The target is a DUF4375 domain-containing protein from Campylobacter, possibly just one domain of it: MTDLKIEKNFLPWIYYWIKEASDIKQQKMHWLNEDNIDGGVSSYVELMCSLFDDLNFDDFVENTVSTLGFSDELINSLHDFRDELRNYIAEDDNDDEAIIKDPNWQIVVKKAQNVIVTWNKYKQVSKNNQNLQ

The starting binder is a nanobody, numbered sequentially along the chain rather than by an antibody scheme: QVQLQESGGGLVQPGGSLRLSCAASGDILGPPAAGWYRQAPGHQRELVAVKIGLSSTKYTESVKGRFTISRDNARKMVYLQMNSLKPEDTAVYYCNADVILDSDVGYEVKNYWGQGTQVTVSS

Structure prediction before any mutation:
């Protein structure tokens, strides 16, 4: 993890972008401007650049995540999502509508959903362990 | 609670300048995406400018070269510098941001609108 990203609360920003990847409705709103009640603007390219260029997500998954005290389940879900996201091939990475409709993209979405569920479970378990004294 | 509060609107002559500010309050983790929208009477709300992630900035075509969005994450502020103002810029300007909350159930991503600030460009 880069020093800048650690000092800027990097972890919540990783969560933010994985949450976008997990949520087809949000993608339709922000990538396609469909029923966009919250005014957000994003795209497949913004998601990929934010995770891999801005936040150095490969390094996070390969090196940093093992230092954070995360459960094995959460670590594994992050690896699975990163691998699926990297293996996805968009025919045109500027055609957000085609990406959202691609069944292979839906596999990435499901992996992202599993990260979010597992991350939330991890935080709940950590809270419960504080209470077991 | 998180609140977004705009300030800096007002009445200005054509060719003038204004700086809008949007302050985020509450116990939040910096906004990964934040921007400005405007709505004139009888028109739909339109995007003016947005910052996305660390470096991406987008502007609607009619304001390029005249407006500048900036963000100060330490102060939880988003700004819109509006130069060379024209009567067609007259509108209510709204701040919008995605905000990350650290709650008992994990991180939550929530979207907030400000209340709006009036900008009027008239001679």
């Amino acid at each position: 993890m880069t020093d800048l990203k650690i000092e800027k609360n990097f972890l919540p920003w990783i969560y933010y972008w994985i949450k976008e990847a997990s949520d087809i409705k949000q993608q339709k709103m922000h990538w396609l401007n469909e029923d966009n009640i919250d005014g957000g603007v994003s795209s497949y390219v913004e998601l990929m650049c934010s995770l891999f260029d801005d936040l150095n997500f490969d390094d996070f998954v390969e090196n940093t995540v093992s230092t954070l005290g995360f459960s094995d389940e959460l670590i594994n879900s992050l690896h699975d999502f990163r691998d699926e996201l990297r293996n996805y091939i968009a025919e045109d990475d500027n055609d957000d509508e085609a990406i959202i409709k691609d069944p292979n993209w839906q596999i990435v979405v499901k992996k992202a959903q599993n990260v979010i569920v597992t991350w939330n479970k991890y935080k709940q378990v950590s809270k419960n362990n504080q209470n077991l004294q | 609670q998180v609140q977004l509060q705009e300030s800096g609107g007002g009445l200005v002559q054509p060719g003038g300048s204004l700086r809008l500010s949007c302050a985020a309050s509450g116990d939040i983790l910096g906004p990964p995406a934040a921007g400005w929208y405007r709505q004139a009477p009888g028109h739909q709300r339109e995007l003016v400018a947005v910052k996305i992630g660390l470096s991406s900035t987008k502007y609607t075509e009619s304001v390029k070269g005249r407006f500048t969005i900036s963000r100060d994450n330490a102060r939880k502020m988003v700004y819109l510098q509006m130069n060379s103002l024209k009567p067609e810029d007259t509108a209510v300007y709204y701040c919008n941001a995605d905000v990350i909350l650290d709650s008992d159930v994990g991180y939550e991503v929530k979207n907030y609108w400000g209340q709006g600030t009036q900008v009027t460009v008239s001679s």

All structures and binding outcomes here are computed predictions, not laboratory measurements.

The binder's CDR1 and CDR3 sit against a target helix bearing P12, W13, Y15 and Y16, while D102 and D104 of CDR3 form salt bridges with the target's K123 and K127. CDR2 reaches the target's W17, V41, E46 and D54, and framework residues Y37 and W113 meet a target loop around G39.

Suppose G53W and G106Y go into the starting design. What happens to binding?

Result: Predicted binding falls sharply. Both glycines, in CDR2 and CDR3, only graze the target. The new W53 rests on the target's W13 and Y106 on its N120, but the binder's I52 leaves target V41. Bulky rings may displace the loops, though either substitution could be responsible.

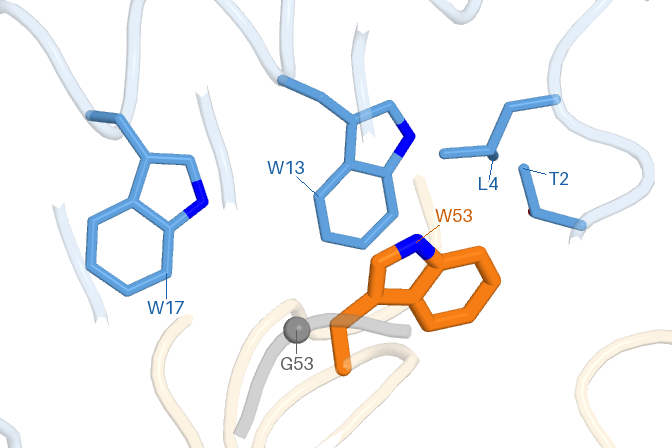
G53W near target W13 and W17, with the old side chain gray, the new one orange and target residues blue. The close-ups each come from a single predicted structure, whose polar contacts are dashed; the text goes by what most predictions agree on, which may be fewer bonds.

Do L29W and Y107H reduce the binder's hold on the target?

Result: Yes, the modelled hold is reduced. In CDR1, W29 keeps leucine's contact with target P12 and adds K8 and N9. In CDR3, H107 stays on target Y15 and reaches K123, but gives up P12 and W119. The smaller, more polar ring probably covers this hydrophobic patch less well.

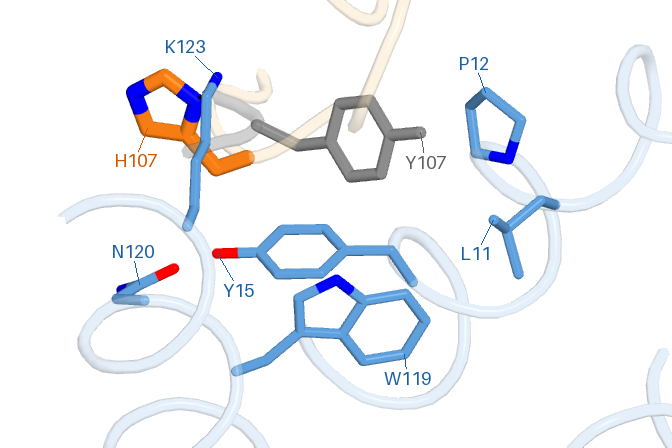
Y107H beside target P12, Y15, W119 and K123.

Is the K58Y and Y107M variant a gain or a loss for binding?

Result: A predicted loss. K58 in CDR2 brushes target V41 and E46, whereas Y58 finds no lasting partner. M107 retains target Y15 and W119 and adds a backbone hydrogen bond to N120, but misses P12. A flexible chain may be a poor stand-in for tyrosine's broad ring.

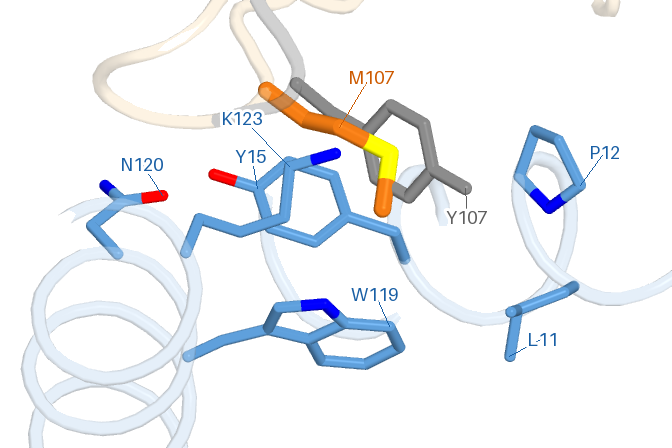
Y107M beside target P12, Y15, W119 and N120.

Do I28V and N111D make the association less stable?

Result: Yes, it is predicted to be far less stable, with no reliable bound arrangement. I28 in CDR1 has no regular target partner, but N111 in CDR3 lies against target D38 and hydrogen-bonds to its backbone. Aspartate there would add negative charge where the binder's D98 already sits close, making repulsion a plausible cause.

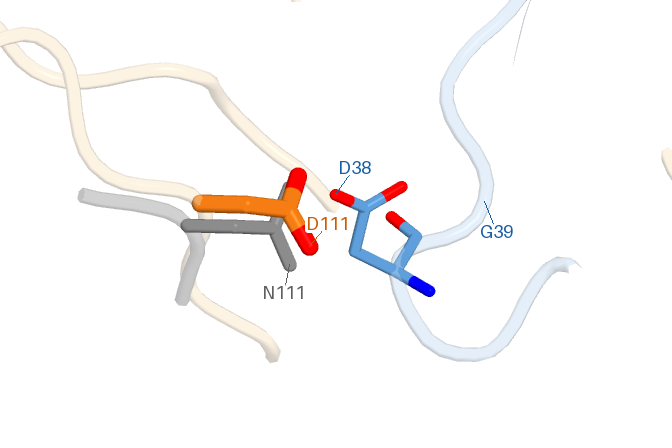
N111D, laid onto the earlier design's pose, near target D38 and G39.

How do K58R and V109I affect the bound state?

Result: The modelled bound state is stabilised, and this candidate becomes the current lead. Where lysine hardly engaged, R58 lies on target V41, hydrogen-bonds to the S42 backbone and forms a salt bridge with E46. In CDR3, I109 keeps valine's contacts with target Y16 and K19 and adds Y15. Arginine's broad charged tip and isoleucine's extra carbon may both help.

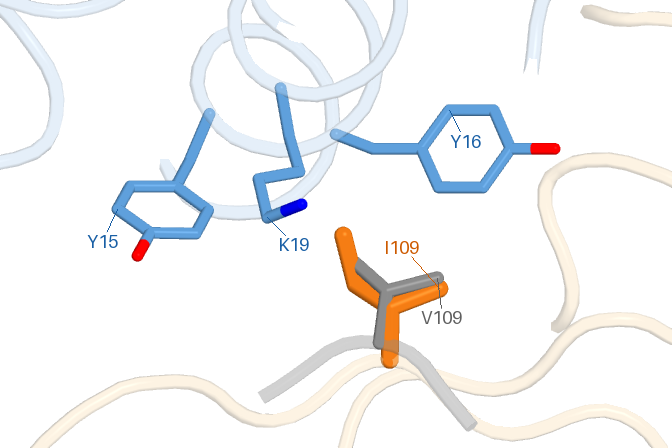
V109I against target Y15, Y16 and K19.

What happens to binding if R58K and V105P enter the current lead?

Result: Predicted binding decreases. Lysine preserves the charge but loses arginine's bonds to target S42 and E46. In CDR3, V105 skims target Q124, while P105 settles on N120. The loss suggests that charge alone is insufficient at 58, although proline's stiffened backbone could also contribute.

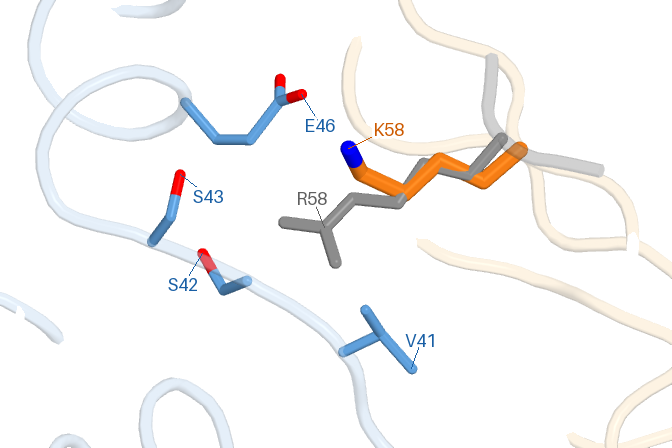
R58K near target V41, S42 and E46.

Do G53Y and I109L loosen the binder's grip?

Result: Yes, the predicted grip is much looser. Y53 presses on target W13, D54 and L55, while the binder's L54 and R58 lose hydrogen bonds to D54 and S42. L109 keeps target Y16 but drops Y15 and K19. A ring at 53 again seems to disturb CDR2, and leucine's different branching may fit the helix poorly.

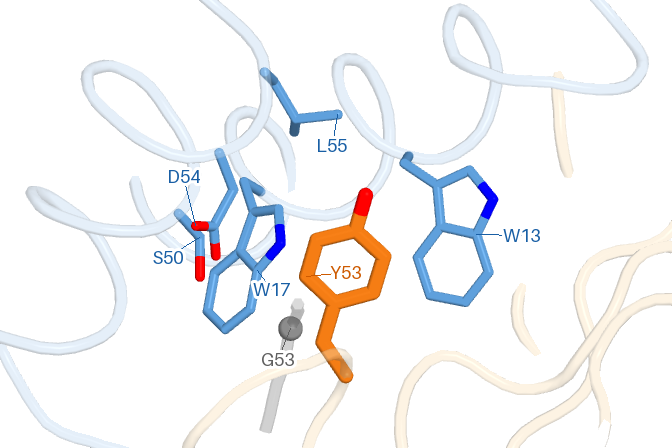
G53Y among target W13, W17, D54 and L55.

Would L54I with I100K count as a gain or a loss?

Result: A large predicted loss, leaving no trustworthy pose. In the current lead, L54 of CDR2 contacts target I6, W13 and D54, and I100 of CDR3 nestles against P12, W13 and Y16. Burying lysine's charge among those rings would be costly, so it is the likelier cause.

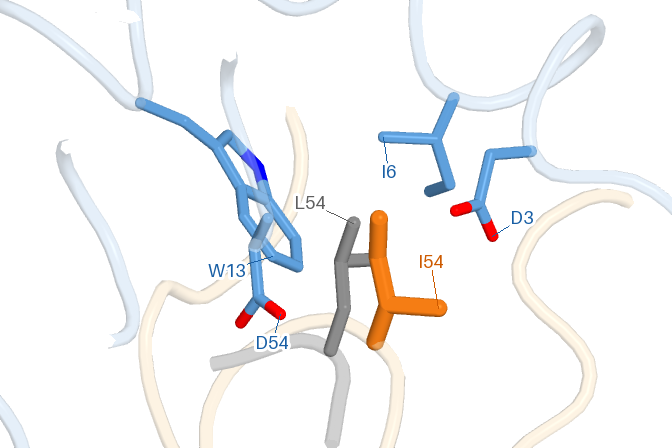
L54I, laid onto the earlier design's pose, near target I6, W13 and D54.

Does L54I paired with G106N make the association less stable?

Result: No, computed stability is about the same, and the lead is unchanged. I54 keeps target W13 and the backbone hydrogen bond to D54, trading I6 for F10. N106 reaches target N120, which glycine does not. Isoleucine thus appears tolerated at 54, pointing to I100K in the previous candidate.

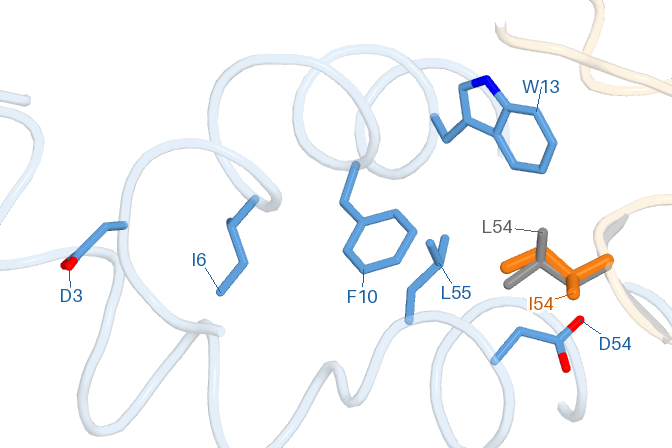
L54I near target I6, F10, W13 and D54.

What is the impact of S55H and Y107S on the bound state?

Result: It is strongly destabilised in the prediction. In CDR2, H55 touches target D54 without serine's hydrogen bond. S107 bonds to target K123 but abandons P12, Y15 and W119, and the binder's R58 loses its salt bridge. A small polar side chain probably cannot replace tyrosine's hydrophobic cover.

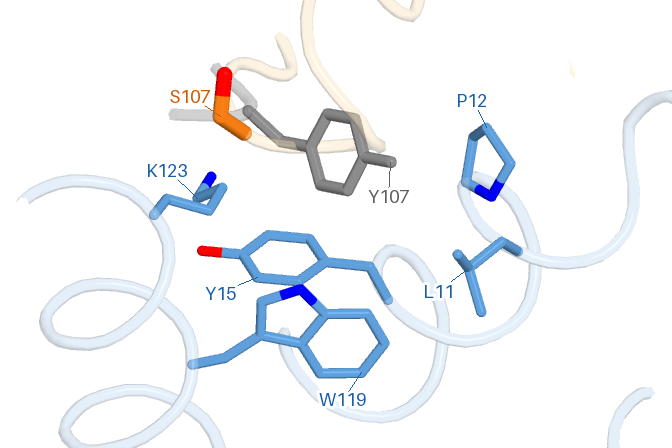
Y107S beside target P12, Y15, W119 and K123.

Suppose P32A and D104E are introduced. How does binding respond?

Result: Predicted binding drops steeply. A32 in CDR1 still touches target W13 and Y16, but the longer E104 loses aspartate's salt bridge to target K127. Several CDR2 contacts also disappear. Proline may brace CDR1, though the contacts do not fully explain so large a fall.

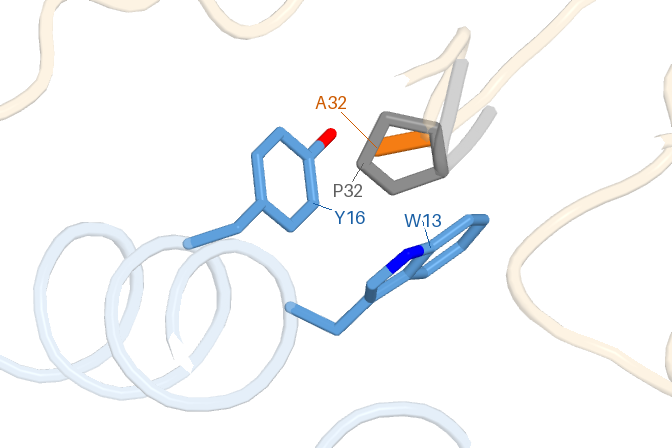
P32A against target W13 and Y16.

Do R58Q and I100N reduce how well the binder holds on?

Result: Yes, the predicted hold is greatly reduced, and no dependable pose emerges. Glutamine cannot form arginine's salt bridge with target E46, and asparagine offers a polar amide to the hydrophobic patch of P12, W13 and Y16. Either mismatch could matter.

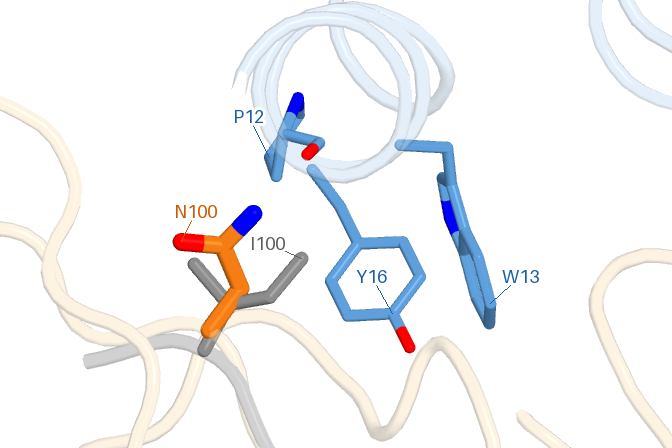
I100N near target P12, W13 and Y16.

Is the P31M and G106T candidate a gain or a loss?

Result: A predicted gain, making it the current lead. M31 in CDR1, like proline, only brushes target W13. T106 hydrogen-bonds to target Y15 and N120, where glycine merely skimmed K123. The binder's S103 and Y107 now engage K123, and framework N73 meets W13. Threonine is the more visible contributor, but its effect is not isolated.

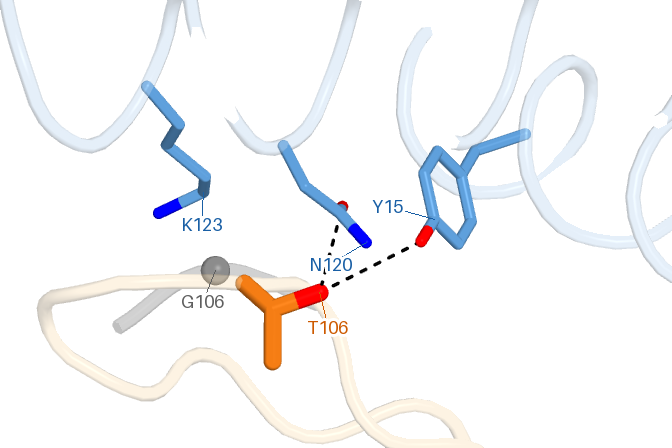
G106T near target Y15, N120 and K123.

Do R58K and Y107N make the new lead's association less stable?

Result: Yes, far less stable by prediction, with no credible bound arrangement. The substitutions remove the arginine bonded to target S42 and E46 and the ring spanning target P12, Y15, W119 and K123. Lysine and asparagine probably cannot reproduce those fits, consistent with earlier candidates at both positions.

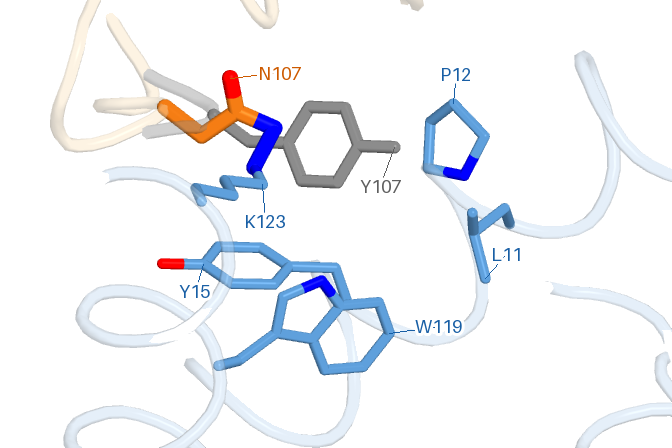
Y107N beside target P12, Y15, W119 and K123.

How would the bound state fare with P32L and I100L?

Result: It is heavily destabilised in the model. L32 retains target W13 and Y16, but L100 loses both and keeps only P12, which the binder's L29 now leaves. Leucine is as hydrophobic as isoleucine, so shape appears to matter at 100, though losing proline's rigidity may share the blame.

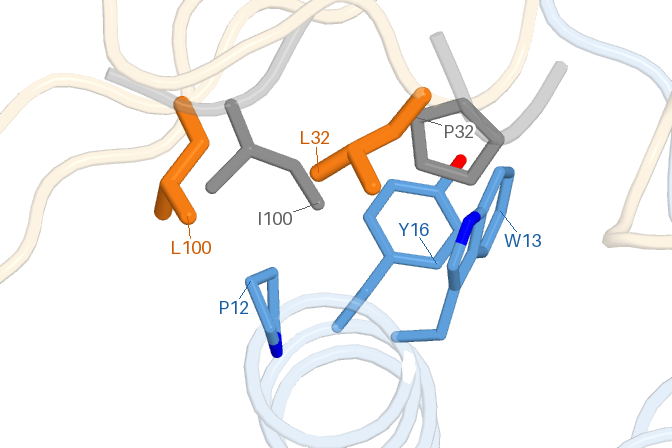
P32L and I100L against target P12, W13 and Y16.

What happens to binding with M31N and T106L?

Result: Predicted binding stays put, and the lead is retained. N31 remains at the edge of target W13. L106 exchanges threonine's hydrogen bonds for packing against target Y15, W119 and N120, while the added contacts of binder N73, S103 and Y107 vanish. Hydrophobic contact may compensate, suggesting that those hydrogen bonds are dispensable.

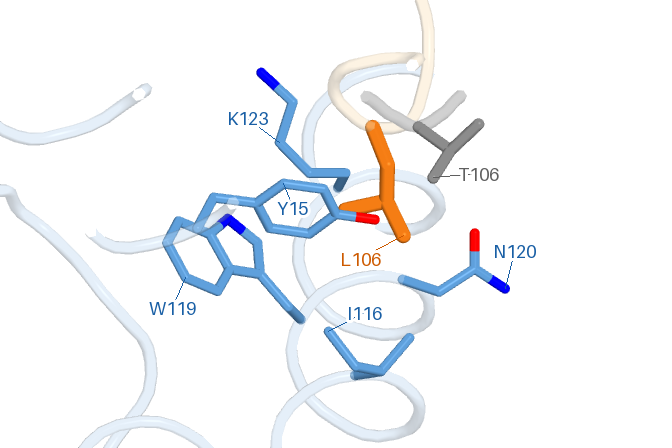
T106L near target Y15, W119 and N120.

The best design carries P31M, K58R, G106T and V109I, and is predicted to bind far better than the start, with a confidently modelled interface: QVQLQESGGGLVQPGGSLRLSCAASGDILGMPAAGWYRQAPGHQRELVAVKIGLSSTRYTESVKGRFTISRDNARKMVYLQMNSLKPEDTAVYYCNADVILDSDVTYEIKNYWGQGTQVTVSS

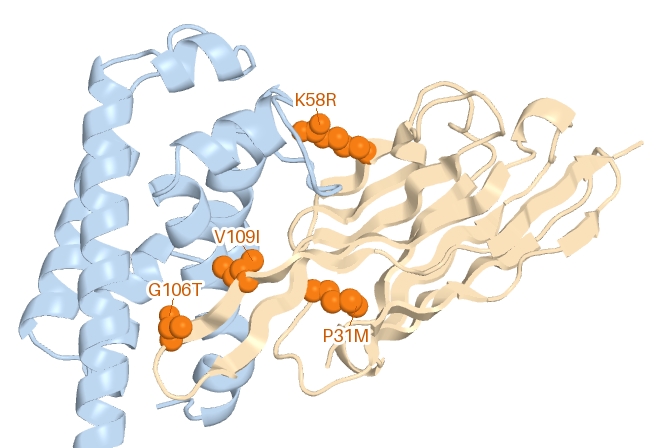
The whole final complex, with the target pale blue, the binder pale orange and side chains that differ from the start as orange spheres.

The predictions favor closely fitted hydrophobic side chains along the target's helix: binder I100 and P32 against W13 and Y16, Y107 across P12, Y15 and W119, and I109 against Y15, Y16 and K19. Around that core, they favor binder R58 facing target E46, S55 bonding to D54, and aspartates at 102 and 104 facing K123 and K127. There is latitude at binder position 54, for leucine or isoleucine, and at 106, for threonine or leucine, while 31 makes little contact.

They disfavor large rings at binder position 53, polar residues or leucine at 100, replacements for P32, R58 or Y107, and extra negative charge near target D38. Because substitutions come in pairs, each preference is an inference from the pattern across candidates.